# A minibinder for the bacterial S23 ribosomal protein

Target, S23 ribosomal protein: MFYKDLDVYKKSIDFVVDIYKTTESFPESEKFGLISQLRRAAVSLPSNLAEGSGRNGRKELINFLHLARGSLFEIGTQLEISHRLRFVSQENYAKLEERRATIQRMMNALISSLRKKGENND

Starting binder: SEEEAEKAAEAEEALERAEELLEEAEEAFEEGDNDEASRLYDQSMEAADEAVTKGNDDGIEVIRQVLRGIFQVIIDQYNRLNQ

The predicted pose of the binder on its target:
Amino acid sequence: MFYKDLDVYKKSIDFVVDIYKTTESFPESEKFGLISQLRRAAVSLPSNLAEGSGRNGRKELINFLHLARGSLFEIGTQLEISHRLRFVSQENYAKLEERRATIQRMMNALISSLRKKGENND
Amino acid sequence: SEEEAEKAAEAEEALERAEELLEEAEEAFEEGDNDEASRLYDQSMEAADEAVTKGNDDGIEVIRQVLRGIFQVIIDQYNRLNQ
């Protein structure tokens, strides 16, 4: 059951909160730039996970997991840009990147597990 | 300043709207109307994001609660289809 992986969803919600709090300190000139882009990408992560978990088809679940993983890559790029622009401290960047990487590893494992099941009894 | 007070009032109004929509979404979910609950959760999210963007950080907690609510709706849908 996909719902047994509630831990990845709970971590993604916490990560969304982390992004909103981190971007509070960004310059207002980035309101429609990095602030908006990071928050939108962050919210899409748990939203795609939740949408995928509500589907009955393995193929559709995998598709939504791919979309969620795409959001993780987008967030990673935007965080690095934010750090290079000095909007995020090295300490906070390292913390956020570790949380992002943890979710990515859980996501990759889930996708891999689902593909194995599809090969054997799809 | 008057401009700062006006922005704070707008952020507070957005937060109040987000909280009202969250409550309405929760009520719709309890009544079993998952389509309406999802619609209201989405609207609450938009209002909460507006509140945070306009400087009211209380909107962050509403965002967390909305995301949990959306997940509960989807779990319920899954259970109905597989029970």

All structures and outcomes below are computed predictions, plausible but untested by experiment.

## Binder helices 2 and 3 against target Y9 and Y20

Round 1 makes T53W and L81S in the starting binder, the first parent (the best design so far). Binder T53, on helix 2, rests against target K31, while L81, on helix 3, has no lasting target contact. By the model's reckoning, the variant is a weaker binder than the parent. It cannot be placed reliably on the target. Tryptophan may be too bulky here, but the two changes cannot be separated.

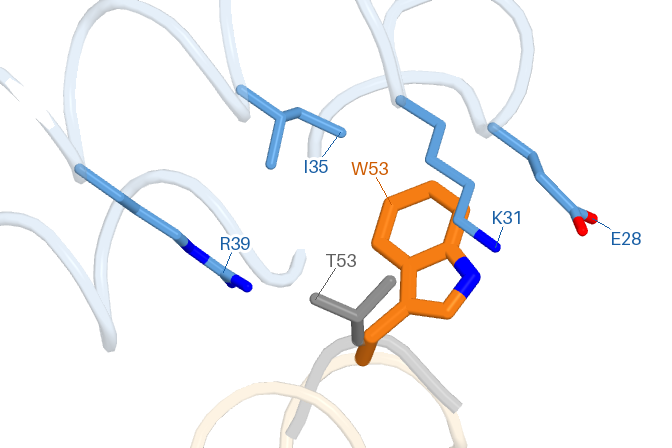
T53W beside target E28, K31, I35 and R39, with the old side chain gray, the new one orange and target residues blue. Each close-up shows one of several predicted models, with close polar atoms joined by dashes; the discussion ignores those that don't recur across predictions.

Round 2 combines D49R and F71L. Binder D49 hydrogen-bonds to target Y20, and binder F71 nestles among target Y3, L6, Y9 and A50. With both changes, the binder is expected to bind far less tightly. No dependable pose emerges. Losing a short hydrogen-bond acceptor, a broad aromatic ring, or both could be responsible.

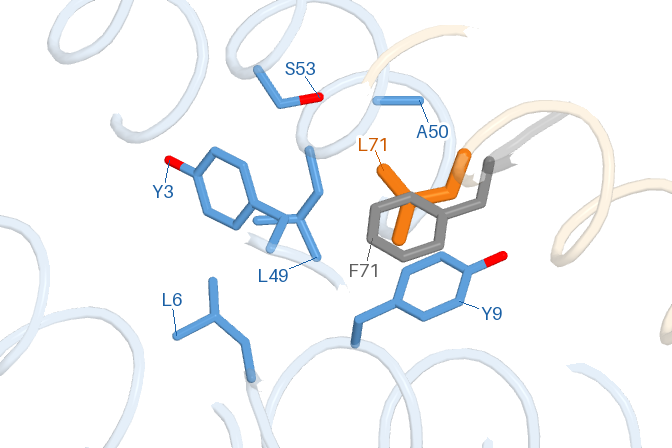
F71L among target Y3, L6, Y9 and A50.

Round 3 makes L67K and R68V on helix 3. Binder L67 lies against target I13, V16 and P46 and has a backbone hydrogen bond with Y9; binder R68 only grazes target Y9 and I13. In this binder, the pair is predicted to reduce binding sharply. Its placement is uncertain. Burying lysine among nonpolar residues is a likely cost, though R68V may contribute.

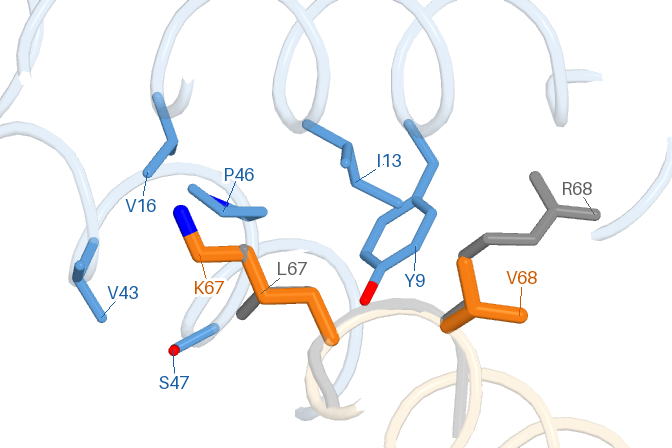
L67K and R68V laid onto the parent's pose, near target Y9, I13, V16 and P46.

Round 4 tries L67V alone, at the leucine facing target I13, V16 and P46. The computed outcome is a loss of binding to the target. The new contacts are unclear. Valine is still nonpolar, but it is shorter and less at home in a helix, so it may fail to reach across this patch.

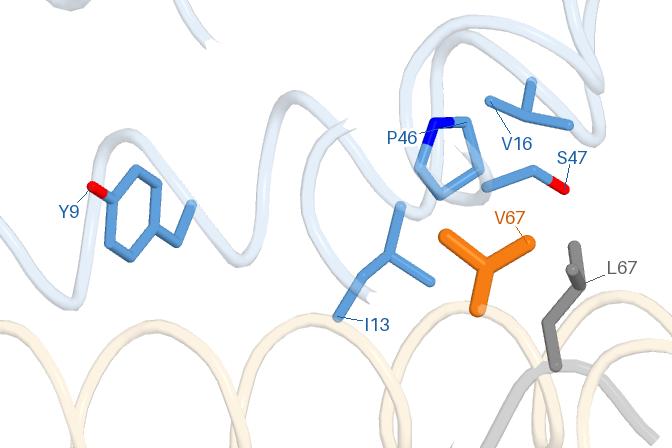
L67V near target Y9, I13, V16 and P46.

Round 5 makes L67R, opposite the same nonpolar target residues. By the model's reckoning, this variant is a much weaker binder than the parent. It finds no convincing position on the target. Arginine has ample length, but its charged tip probably cannot shed water cheaply here.

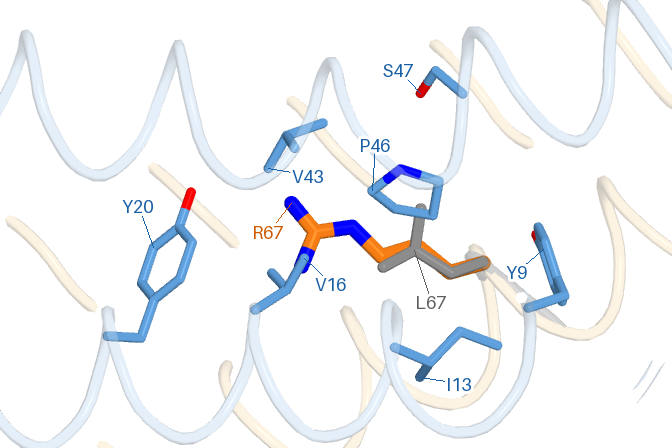
L67R laid onto the parent's pose, near target I13, V16, Y20 and P46.

Round 6 pairs T53W with I60V. Binder T53 touches target K31, and binder I60 sits against target V17, Y20 and K21. With these changes, the binder is expected to bind much less tightly, and its pose is unresolved. Both variants containing W53 lose, which casts suspicion on tryptophan, but neither isolates it. Shortening I60 could also cost packing.

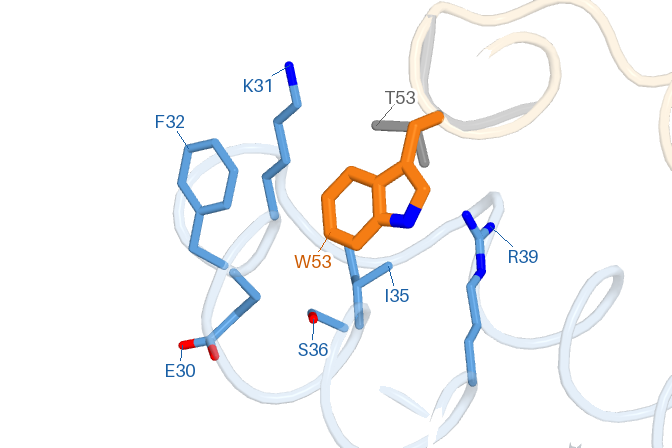
T53W laid onto the parent's pose, near target K31, F32, I35 and R39.

## Along the target helix from K10 to E24

Round 7 makes R68E, still in the starting binder, where the arginine just brushes target Y9 and I13. In this binder, R68E boosts predicted binding, and the variant becomes the parent. E68 itself only skims target I13. Elsewhere, binder K7 on helix 1 gains a salt bridge with target E28, while also nearing the like-charged target K31. The bridge may help, but the contacts at position 68 do not explain the gain.

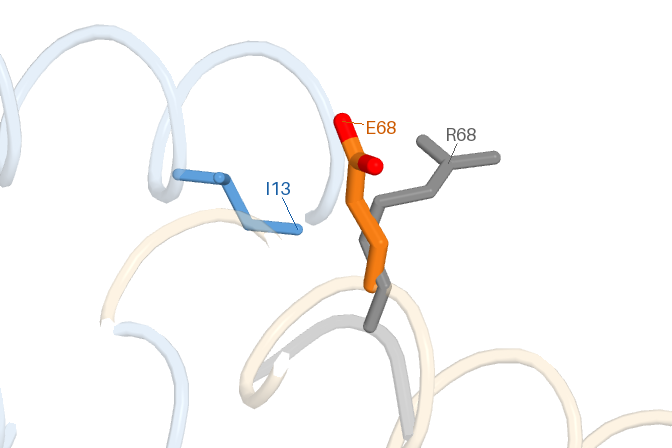
R68E beside target I13.

Round 8 tries I60W. In the new parent, binder I60 contacts target Y20, K21 and E24. The modelled outcome is a large loss of binding. No trustworthy arrangement of the two chains appears. The large indole ring probably overfills the space that isoleucine occupies between the helices.

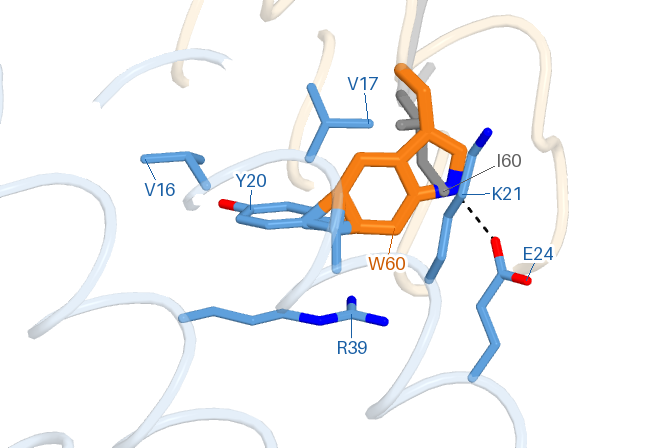
I60W among target V17, Y20, K21 and E24.

Round 9 combines R64D and I74T. Binder R64 leans on target V17, and binder I74 on target A50. By the model's reckoning, the variant is a far weaker binder than the parent. Its contacts cannot be read reliably. Both changes offer less hydrocarbon to nonpolar target residues, so either could account for the loss.

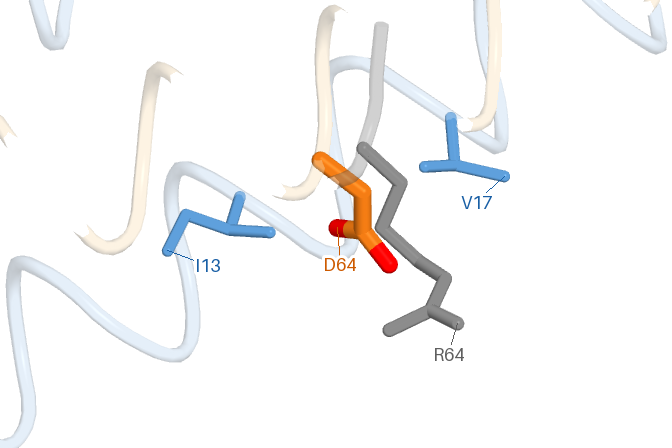
R64D beside target I13 and V17.

Round 10 makes D57S on helix 3, where the binder's aspartate sits close to another negative charge, target E24. With D57S, the binder is expected to bind more tightly, and the change joins R68E in the parent. The binder shifts on the target, S57 lightly touches target E24, and binder K7 no longer lies near target K31. Relief of charge repulsion by a small, neutral side chain is the likely reason.

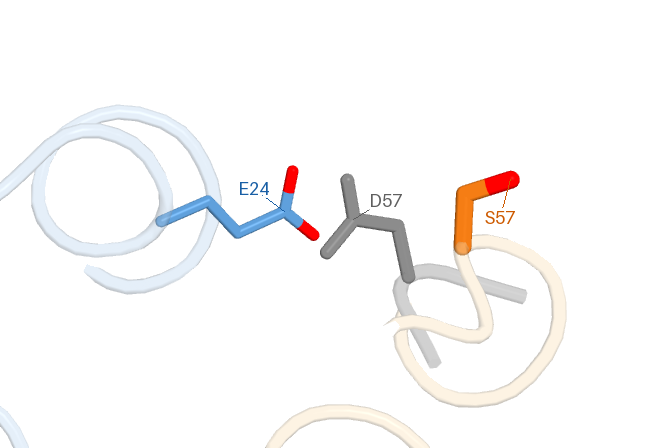
D57S beside target E24.

Round 11 makes M45F and E68M. Binder M45, on helix 2, contacts target V43, and binder E68 now rests on target I13. In this binder, the pair is predicted to boost binding, and both changes are carried forward. F45 keeps the contact with target V43, while M68 lies along target K10 as well as I13. The pose moves again: binder L67 leaves target P46, and binder K7 is back near target K31. Better nonpolar packing may explain the gain, but neither change can take the credit alone.

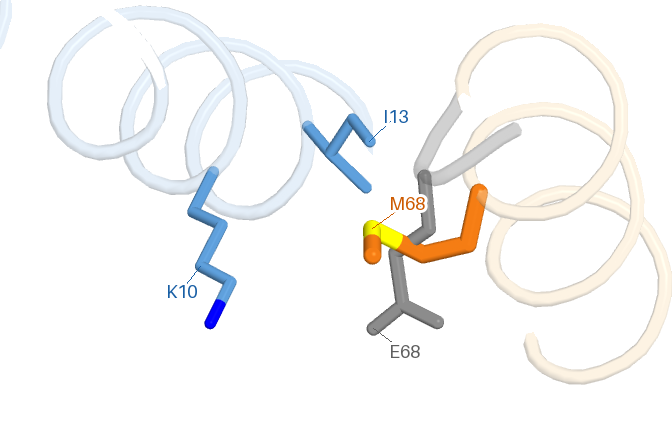
E68M beside target K10 and I13.

## Polar contacts and the neighbouring nonpolar patch

Round 12 tries D49M, at the binder aspartate that hydrogen-bonds to target Y20. The predicted outcome is a large loss of binding to the target. The variant has no well-defined pose. Methionine is a poor partner for a tyrosine hydroxyl, and the arginine of round 2 cannot act as an acceptor, so this site appears to need a hydrogen-bond acceptor.

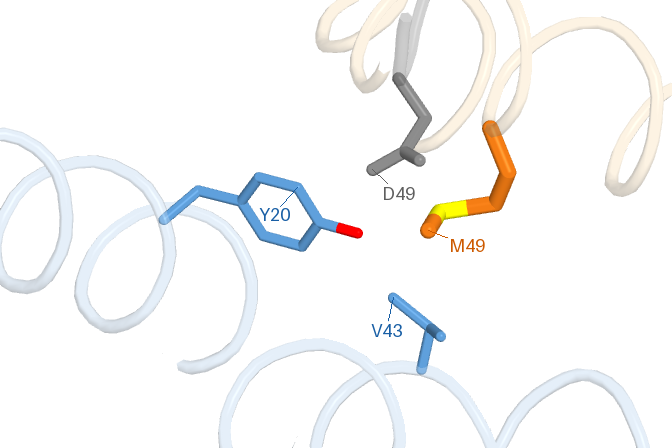
D49M near target Y20 and V43.

Round 13 makes S57D, restoring the starting residue. In the current parent, binder S57 hydrogen-bonds to target E24. By the model's reckoning, the S57D variant is a much weaker binder than the parent. D57 again puts a negative charge beside target E24. Trading a hydrogen bond for repulsion probably explains the loss, in agreement with round 10.

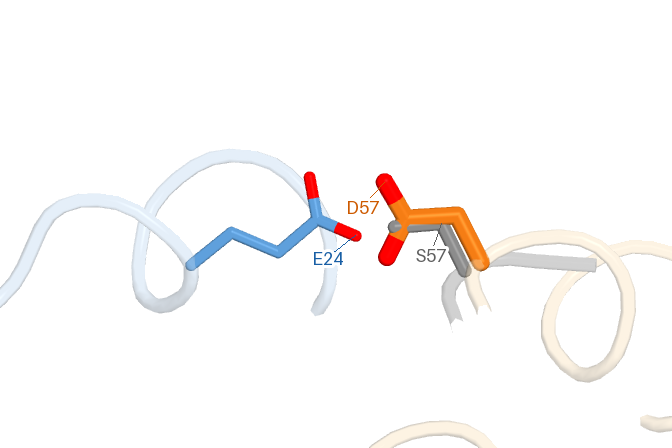
S57D beside target E24.

Round 14 tries L67K on its own. Binder L67 now touches target I13 and V16 and keeps its backbone hydrogen bond with target Y9. With L67K, the binder is expected to bind far less tightly. It cannot be positioned with any certainty. Lysine alone is enough for the loss in this parent, presumably because, like arginine, it brings charge into a nonpolar patch.

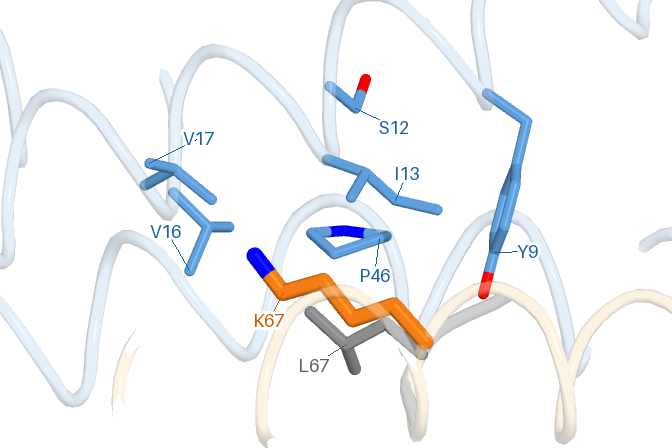
L67K laid onto the parent's pose, near target Y9, I13, V16 and V17.

Round 15 makes I63L on helix 3, where the binder's isoleucine lies against target Y20. In this binder, I63L greatly reduces computed binding. L63 still meets target Y20, but binder T53 loses touch with target K31. The different branching may disturb how the helices sit, although the contacts do not fully explain so large an effect.

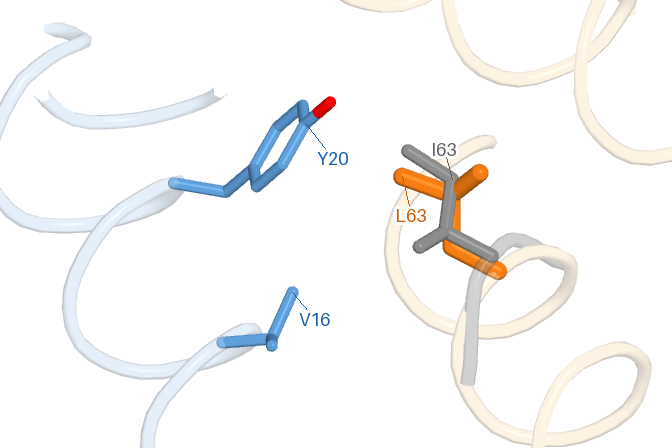
I63L beside target V16 and Y20.

Round 16 makes L67V in the current parent, whose leucine contacts target I13 and V16. The modelled outcome is a steep loss of binding. As in round 4, no reliable pose results. Valine loses in both backgrounds, which suggests that this site needs leucine's reach and shape as well as its nonpolar character.

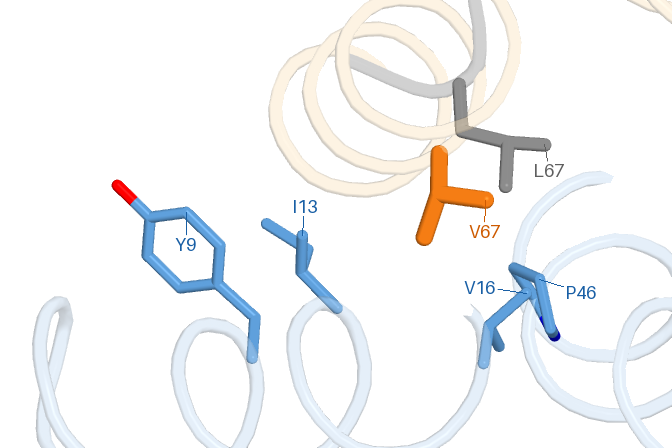
L67V near target Y9, I13, V16 and P46.

Round 17 tries S57K, at the binder serine that hydrogen-bonds to target E24. By the model's reckoning, the variant is a far weaker binder than the parent. K57 lies against target E24, but forms neither the hydrogen bond nor the salt bridge that opposite charges might suggest. Taken with the aspartate results, this implies that a small, neutral hydrogen-bond donor fits better than either charge.

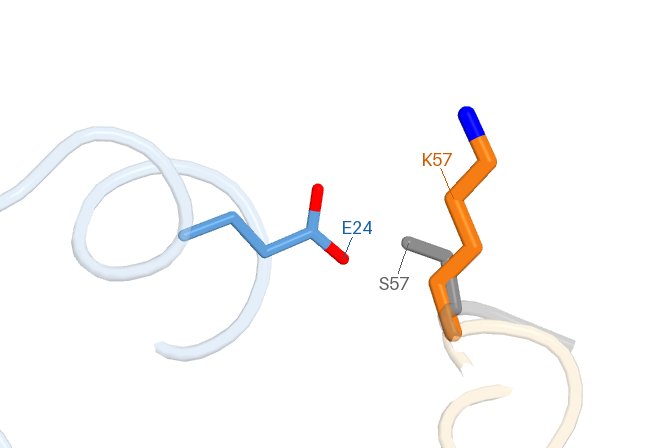
S57K beside target E24.

## The whole interface

The best design is the parent from round 11, which differs from the start by M45F, D57S and R68M. It is predicted to bind far better than the starting binder, and its interface is modelled with confidence.

Final binder: SEEEAEKAAEAEEALERAEELLEEAEEAFEEGDNDEASRLYDQSFEAADEAVTKGNSDGIEVIRQVLMGIFQVIIDQYNRLNQ

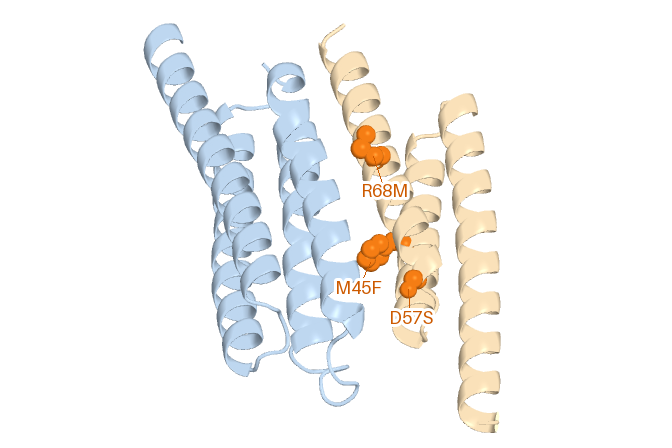
The final complex, with the target pale blue, the binder pale orange and the side chains that differ from the start as orange spheres.

The predictions favor a largely nonpolar stripe along binder helix 3. Isoleucines at 60 and 63 meet target Y20, leucine at 67 covers target I13 and V16, and methionine at 68 lies along target K10 and I13. Binder R64 rests on target I13 and V17, binder F71 on target L6 and Y9, and binder I74 on target A50 and S53, while helix 2 sets F45 against target V43. The evidence for M68, R64, F71, I74 and F45 comes only from paired changes, so their individual worth is less certain.

Two short polar side chains on the binder complete the favored interface: aspartate at 49, hydrogen-bonded to target Y20, and serine at 57, hydrogen-bonded to target E24. The predictions argue against aspartate or lysine at 57, methionine at 49, a bulky ring at 60, and positive charge at 67. They also favor keeping the exact shape of the central nonpolar residues, since even I63L and L67V are expected to weaken binding.